Designing a minibinder against AcoP

The site on AcoP from Acidithiobacillus ferrooxidans posed a problem of mixed chemistry. Built largely from loops, it set hydrophobic side chains among amides, hydroxyls and exposed backbone. A binder had to cover the greasy patches while offering hydrogen bonds to the polar groups it took away from water.

The target sequence: MSYYHHHHHHLESTSLYKKAGSNPSGQVINGVHHYTIDEFNYYYKPDRMTWHVGEKVELTIDNRSQSAPPIAHQFSIGRTLVSRDNGFPKSQAIAVGWKDNFFDGVPITSGGQTGPVPAFSVSLNGGQKYTFSFVVPNKPGKWEYGCFLQTGQHFMNGMHGILDILPAQGS

The starting design, an 81-residue minibinder: MILLKTKIYLIEVDGRKVTITQTIFKSEDSDPDDTTSVVEVIIDGGPGGRLPTAETVKEAFEIASKLTGVPLDELKVIHKV

A model of the two together, with the target as the first chain:
């Protein structure tokens, strides 16, 4: 079955998929971990990341949508989906954000300015990218990142990923 | 939940793009003609933060005017889907 794997036609389709969705290639420069998350219609690459408490991170979100018109996308890290309650029954509620936002109480540095931003997220037009820095907070465990644009439709179409926060290294 | 329509307005102001996206949908439990609209505003060069939203396209254009500093009547739609 030369193309049993979904879109790649290789006998190592599981290995390729895992590699494409595993830890991104990051670089450590002067003690700062540099990561990039690419946004496509409608997924992230990578769709799984691992950070350690206390890591200094410079994160770039890059909206690589190439449709016509390019589609805007959002990056937001959190836990516990918030459902739109406005006229929808609970069985059909649309996820529109996070109840617990990962960056709440976390100083964010961008463009030479530093400060916490309540419910921090990044929303980008296609072809735009955005870079910001932070220290990974002491919030270990599993988190998710997702796009809630078009009233949660991007999220429902599968545009989300997993963020594992591990304890600090080398205490 | 039923997605009825998405309308996208692309605005270019002083070399910056502003995307205003209206999503129109209904709940299966609502009256047949009872719809909900959420309008999202995304501006090139904007910092991270809370996503600006509105209930109407008119309100979304007002938000775009405030955030870009460009008068409302100078926000020209260059593409509409």
């Amino acid at each position: 079955m030369s193309y049993y794997h979904h879109h790649h036609h290789h006998l190592e389709s599981t290995s390729l998929y895992k590699k494409a969705g595993s830890n991104p290639s990051g670089q450590v420069i002067n003690g700062v971990h540099h990561y990039t998350i690419d946004e496509f219609n409608y997924y992230y690459k990578p769709d799984r990341m691992t950070w350690h408490v206390g890591e200094k991170v410079e994160l770039t979100i890059d909206n690589r949508s190439q449709s016509a018109p390019p589609i805007a996308h959002q990056f937001s890290i959190g836990r516990t989906l918030v459902s739109r309650d406005n006229g929808f029954p609970k069985s059909q509620a649309i996820a529109v954000g996070w109840k617990d936002n990962f960056f709440d109480g976390v100083p964010i540095t961008s463009g030479g300015q530093t400060g916490p931003v309540p419910a921090f997220s990044v929303s980008l037009n296609g072809g735009q990218k955005y870079t910001f820095s932070f220290v990974v907070p002491n919030k270990p465990g599993k988190w998710e990142y997702g796009c809630f644009l078009q009233t949660g439709q991007h999220f429902m179409n599968g545009m989300h990923g997993i963020l594992d926060i591990l304890p600090a290294q080398g205490s | 939940m039923i997605l009825l329509k998405t309308k996208i307005y692309l605005i270019e102001v002083d070399g910056r793009k502003v995307t205003i996206t209206q999503t129109i949908f209904k709940s299966e439990d609502s009256d047949p003609d009872d719809t909900t609209s959420v309008v999202e505003v995304i501006i090139d060069g904007g910092p991270g933060g809370r996503l600006p939203t509105a209930e109407t396209v008119k309100e979304a254009f007002e938000i775009a005017s405030k955030l870009t500093g460009v008068p409302l009547d100078e926000l020209k739609v260059i593409h509409k889907v």

All structures and changes in binding described here came from computation, not measurement. Each variant was made from the best design so far, called the parent, and compared with it.

The first variant combined F25S and L51F. Binder Phe25 had packed against target Phe88, Ile94 and Thr151, and binder Leu51 against target Leu149. The pair was predicted to be neutral, and the parent stayed. Ser25 made no lasting contact, while Phe51 kept Leu149 and reached target Gln74, so a loss and a gain may have cancelled.

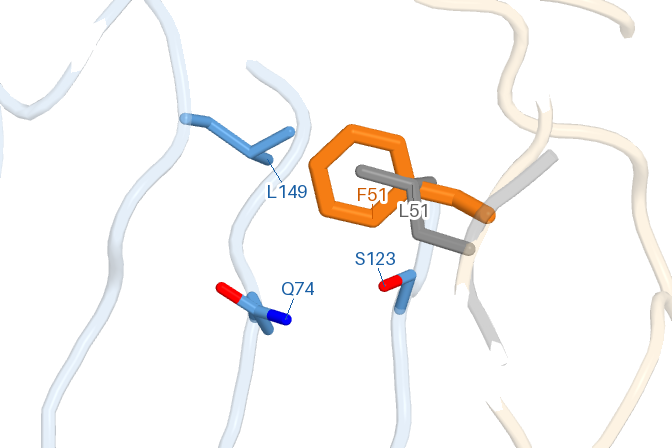
L51F beside target Gln74, Ser123 and Leu149, with the old side chain gray, the new one orange and target residues blue. In every panel, a dashed line is a polar contact in that particular model; the text counts only contacts that most of the models share.

E40R replaced a strand 3 glutamate that lay against target Leu149 and hydrogen-bonded to the backbone of Gln150 and Thr151. On its own, it strongly disfavored predicted binding and was discarded. No reliable pose emerged. A carboxylate accepts hydrogen bonds from backbone NH groups, a job that the longer, positively charged arginine presumably could not do.

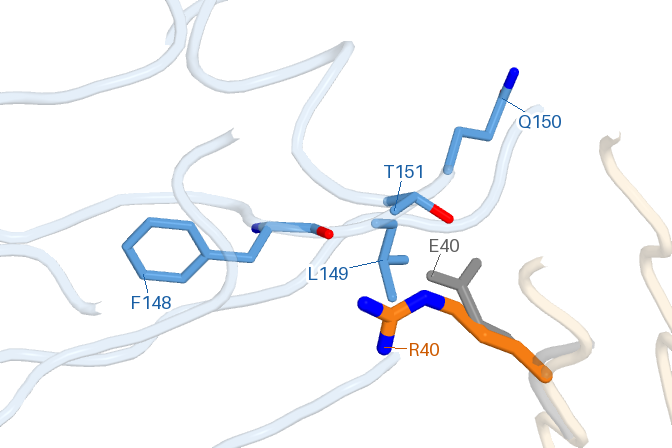
E40R laid onto the parent's pose, near target Leu149, Gln150 and Thr151.

I42L came with L51Y. Binder Ile42, in strand 3, had touched target Ala72, Ser123, Leu124, Asn125 and Leu149, the last shared with binder Leu51. With both made, binding would probably be about the same, so neither was kept. Leu42 lost Ala72 and Leu149, while Tyr51 held Leu149. New contacts elsewhere, including binder Lys26 with target Phe88, may have compensated.

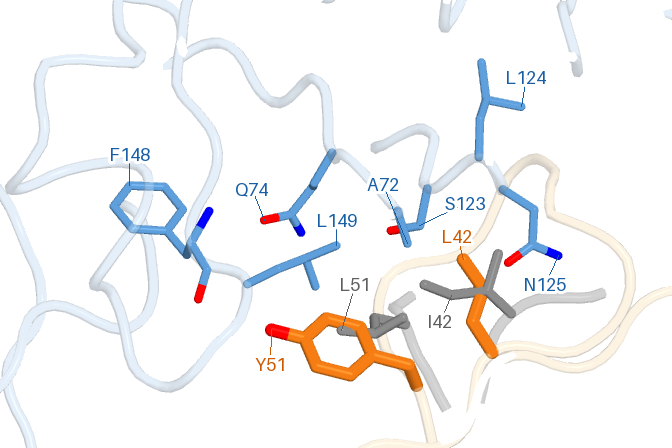
I42L and L51Y among target Ala72, Ser123, Leu124, Asn125 and Leu149.

T19H and G49Q altered two hydrogen-bonding positions. Binder Thr19 had bonded to target Asn125, and binder Gly49 had paired backbone to backbone with target Ser121. Relative to the parent, predicted binding deteriorated, and both were dropped. The pose was uncertain. Either larger side chain might have obstructed a close polar contact.

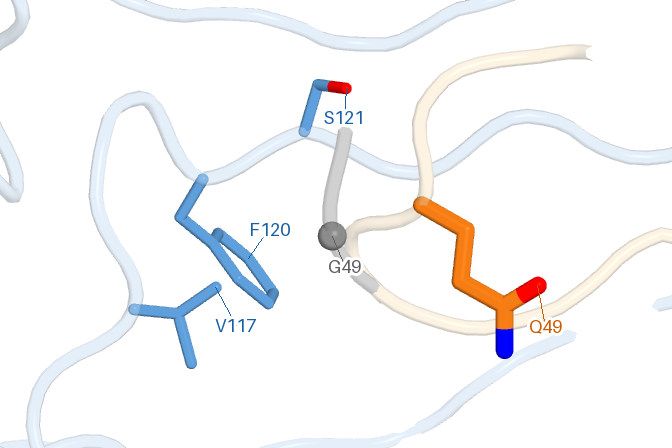
G49Q near target Val117, Phe120 and Ser121.

G49A and L51W revisited the binder residues facing target Ser121 and Leu149. The pair was expected to make the design bind worse and was set aside. No dependable pose was found. Even a methyl group might have disturbed the backbone pairing at 49, but tryptophan could equally have been too bulky at 51.

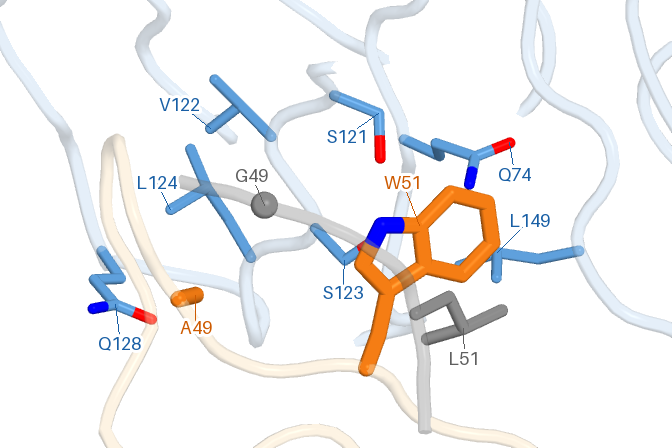
G49A and L51W laid onto the parent's pose, near target Ser121, Ser123 and Leu149.

T23L and K26Q both fell in strand 2, where Thr23 had rested on target Gln150 and Lys26 had only grazed target Phe88. In the model, they impaired recognition of the target, and the parent remained. The binder could not be placed with confidence. Leucine may have suited the polar surroundings less well than threonine, though its effect was not isolated.

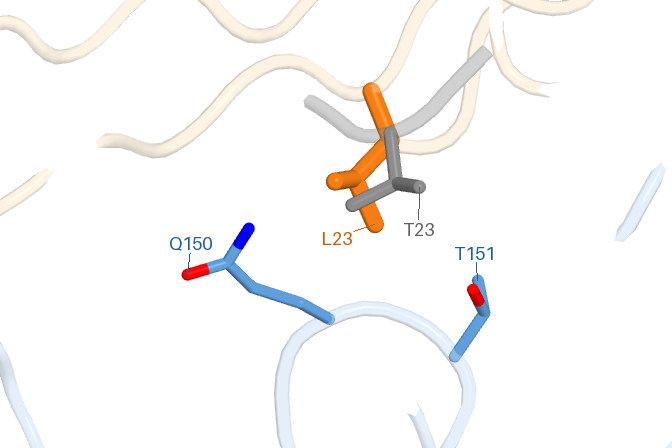
T23L beside target Gln150 and Thr151.

S27A was paired with I42V. Binder Ser27, in a loop, had touched target Phe88, and Ile42 had covered the patch around target Leu124. Predicted binding received a large boost, and this variant became the parent. Ala27 had no steady contact. Val42 gave up Leu149 but kept its other partners and gained a backbone hydrogen bond to Asn125, while binder Leu3 met target Gln153. The binder may have seated better, but neither substitution could be credited alone.

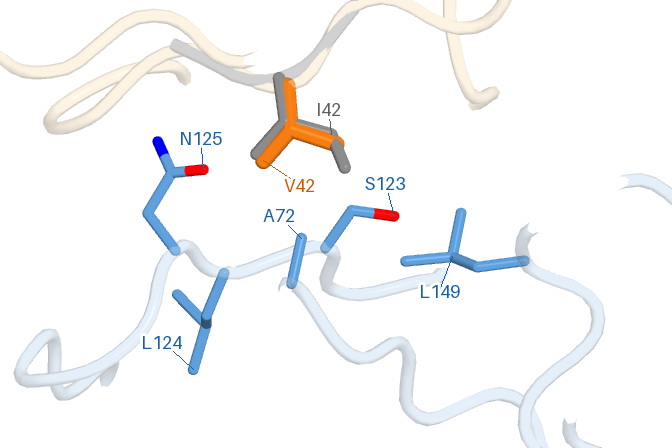
I42V against target Ala72, Ser123, Leu124, Asn125 and Leu149.

D31S changed a binder loop residue with no regular target partner. By itself it appeared neutral for predicted binding and was not retained. Ser31 found no partner either, suggesting that this charge mattered little to the interface.

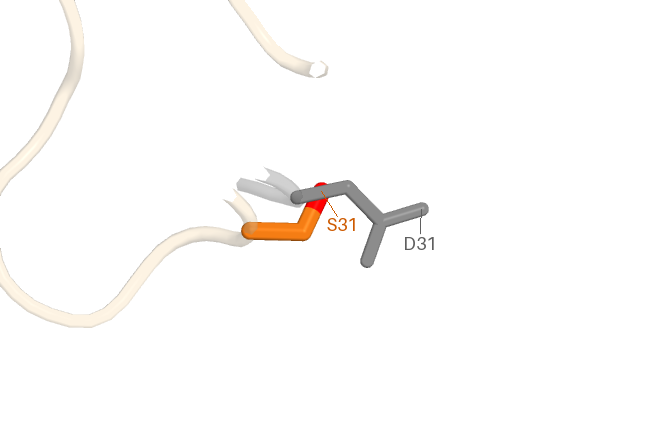
D31S, with no target residue close enough to be drawn.

V38G and V42A shortened two strand 3 side chains. In this parent, Val38 touched target Arg84, and Val42 lay on Ala72 and Ser123 through Asn125. With these substitutions, binding would probably be severely compromised, and they were rejected. No convincing pose remained. Removing two beta-branched residues likely cost both packing surface and strand stability.

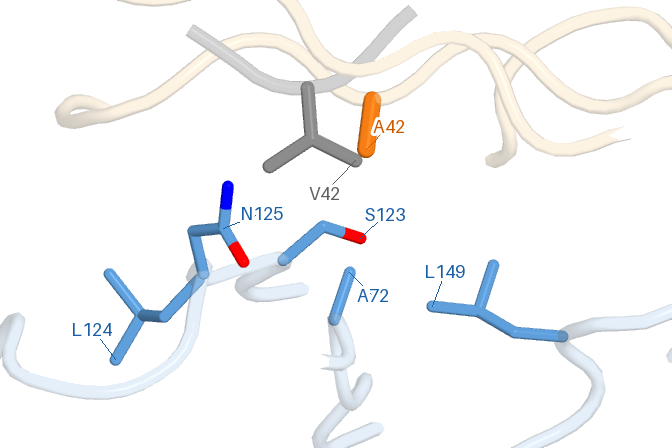
V42A facing target Ala72, Ser123, Leu124 and Asn125.

H79W enlarged a strand 5 residue that rested on target Pro69. Computed binding persisted essentially unchanged, so His79 stayed. Tryptophan kept Pro69 and added target Ala68, but extra coverage there apparently offered little.

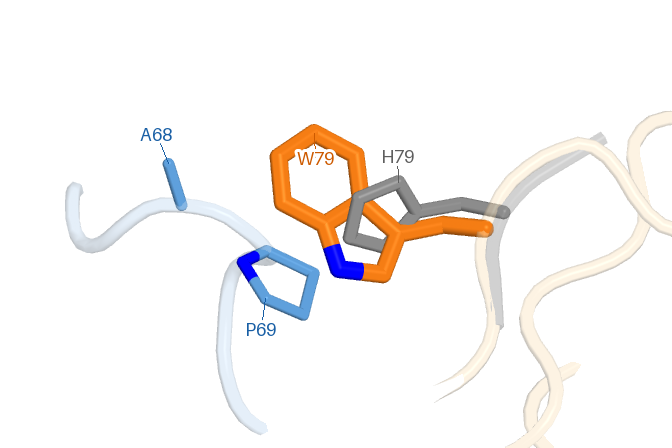
H79W beside target Ala68 and Pro69.

E40Q was combined with G48A. Binder Glu40 had bonded to the backbone of target Gln150 and Thr151, and the backbone of binder Gly48 to target Tyr130. The variant was predicted to bind far worse and was abandoned. Its pose was unresolved. Glutamine has nearly the shape of glutamate, which suggested that the charge mattered, although Ala48 may have contributed.

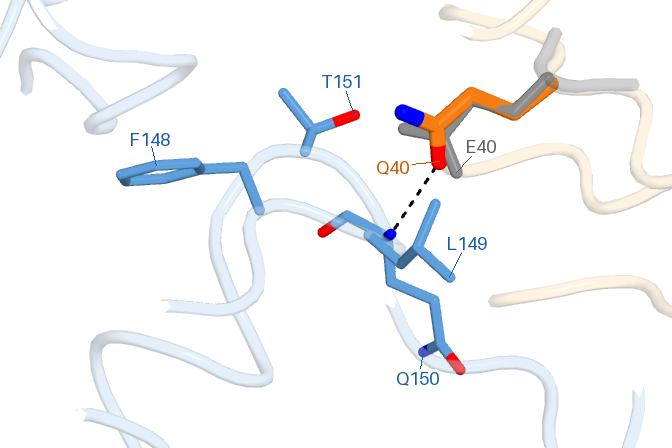
E40Q near target Leu149, Gln150 and Thr151.

E40F and P47V replaced that same glutamate and a binder loop proline that just brushed target Tyr130. According to the model, recognition was greatly impaired, and neither was carried forward. There was no trustworthy pose. Phenylalanine cannot supply the carboxylate's hydrogen bonds, a likely explanation that left the effect of Val47 unknown.

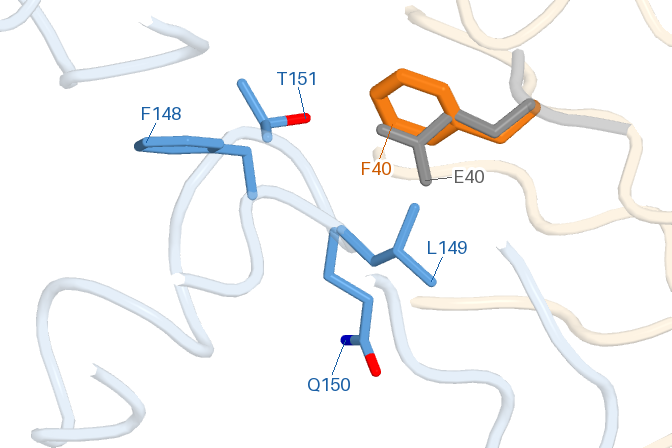
E40F near target Leu149, Gln150 and Thr151.

P47A changed only that proline at the edge of target Tyr130. It was predicted to boost binding and entered the parent. Ala47 formed a backbone-to-backbone hydrogen bond with target Ser123 and packed on Leu124 and Tyr130, while binder Gly48 lost its bond to Tyr130. Replacing proline frees a backbone NH and relaxes the chain, which may have let the loop settle against the target strand.

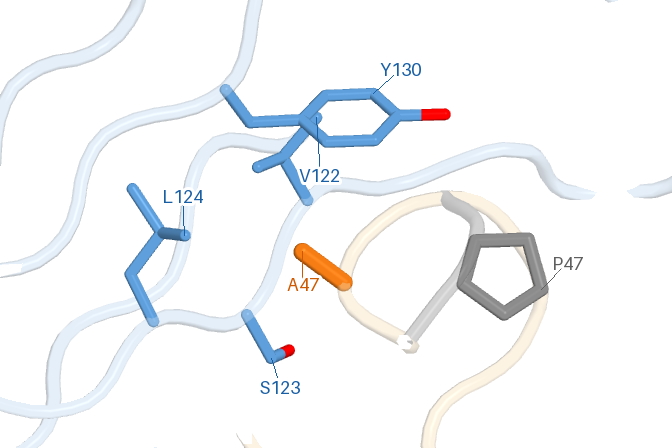
P47A, with the old binder laid onto the new pose, near target Ser123, Leu124 and Tyr130.

G48L and G49S put side chains on strand 4. Gly48 had lightly touched target Phe120, Ser121 and Tyr130, and Gly49 had paired with Ser121. Together they disfavored modelled binding and were not kept. Leu48 packed on Tyr130, and Ser49 retained one hydrogen bond to Ser121, but the backbone pairing disappeared. As in the other variants at these positions, side chains may have hindered a close approach.

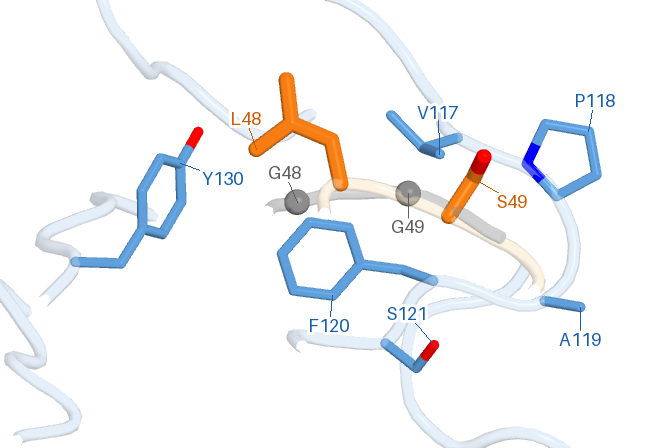
G48L and G49S near target Phe120, Ser121 and Tyr130.

L3F replaced a strand 1 leucine that touched target Gln153. With this substitution, binding was expected to improve, and it joined the parent. Phe3 kept Gln153 and reached Ile94 and Met156, so the ring plausibly covered a hydrophobic patch that leucine had not spanned. The backbone of binder Glu28 also gained a hydrogen bond to target Gln92.

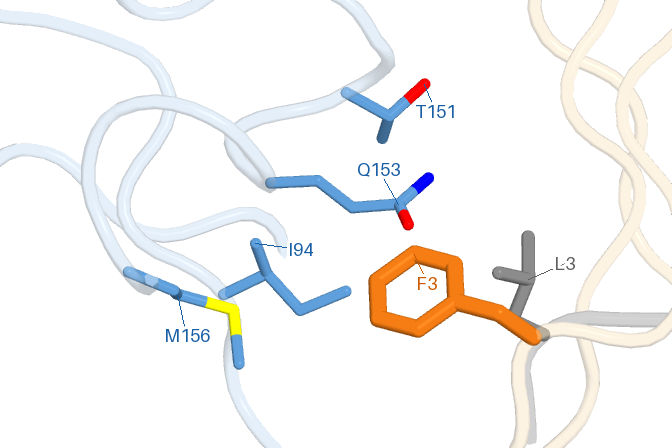
L3F among target Ile94, Gln153 and Met156.

D44Q lengthened and neutralized a binder loop residue that hydrogen-bonded to target Asn125 and touched Gln128. Against the parent, predicted binding declined, so Asp44 stayed. Gln44 bonded to Gln128 instead of Asn125, and the backbone pairing with target Ser121 moved from binder Gly49 to Gly48. The short carboxylate probably held this region in better register.

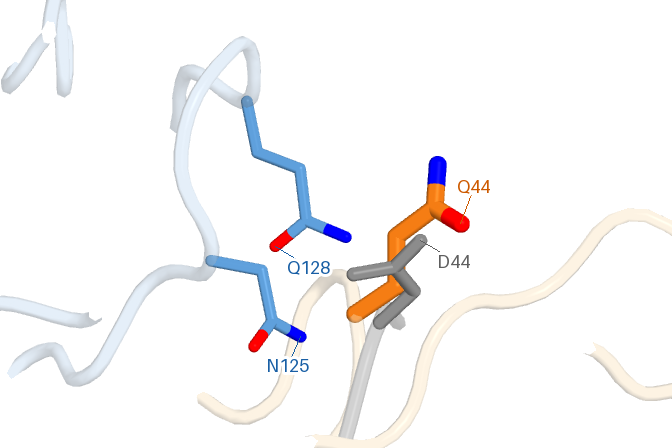
D44Q beside target Asn125 and Gln128.

E28A trimmed a binder loop residue that both packed on target Gln92 and bonded to it through the backbone. The design was predicted to bind no differently, and the parent was retained. Ala28 lost the packing but kept the hydrogen bond, suggesting that the side chain was dispensable.

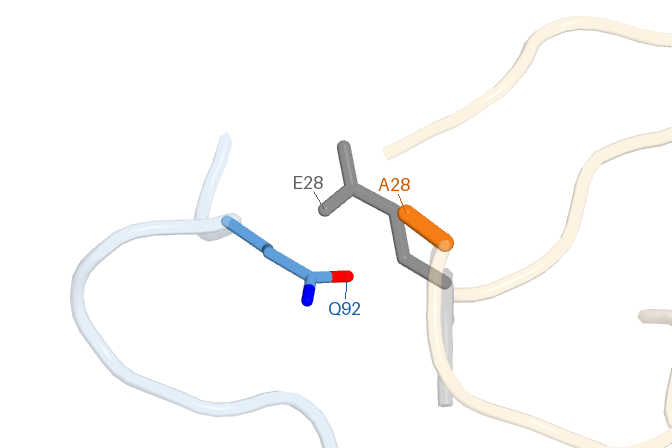
E28A beside target Gln92.

T21N came with V42I. Binder Thr21, in strand 2, had touched target Gln150, and Val42 had covered Ala72 and Ser123 through Asn125. In the model, the pair enhanced recognition, and both were adopted. Asn21 stayed on Gln150. Ile42 regained Leu149 while keeping the backbone bond to Asn125, and binder Leu10 and Thr19 met target Pro69 and Ala72, respectively. Because isoleucine had also been present in the lower-ranked starting design, its value may have depended on the other substitutions, or Asn21 may have supplied the gain.

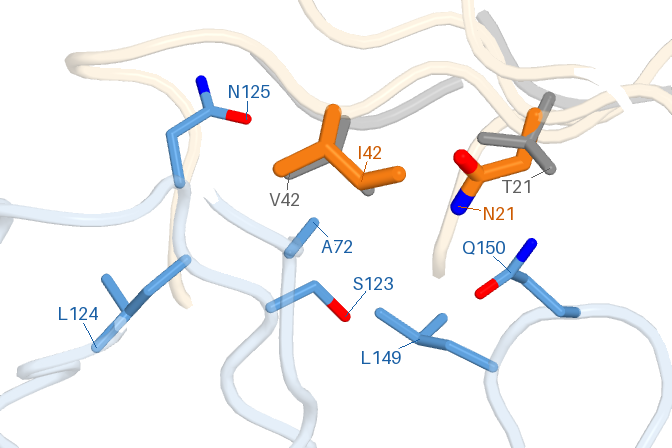
T21N and V42I near target Ala72, Leu124, Asn125, Leu149 and Gln150.

That variant was the best overall, with a confidently modelled interface and predicted binding far better than at the start. It carried L3F, T21N, S27A and P47A, with position 42 back at isoleucine.

The final sequence: MIFLKTKIYLIEVDGRKVTINQTIFKAEDSDPDDTTSVVEVIIDGGAGGRLPTAETVKEAFEIASKLTGVPLDELKVIHKV

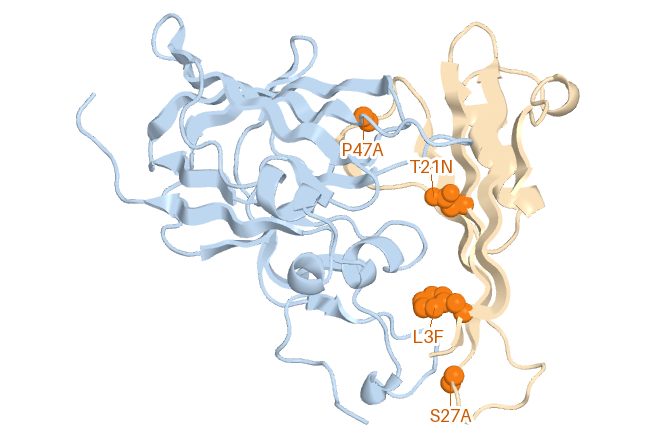
The final complex, with the target pale blue, the binder pale orange and side chains that differ from the start as orange spheres.

For this target, the predictions favored a few precise polar contacts surrounded by fitted hydrophobic packing. On the binder, they favored glutamate at 40 for the backbone of target Gln150 and Thr151, and aspartate at 44 for target Asn125. They favored phenylalanine at 3 over Ile94 and Met156, and alanine rather than proline at 47 beside Tyr130. The better designs also kept isoleucine or valine at 42 on the Leu124 patch, threonine at 19 and 23, and glycine at 48 and 49 along the Ser121 strand, though these were tested only in pairs. Positions 28, 31 and 79 tolerated the substitutions tried, without benefit. The changes to avoid, on this computed evidence, were removing the carboxylate at 40, replacing aspartate with glutamine at 44, adding side chains to the two glycines, and stripping the branched residues at 38 and 42 together.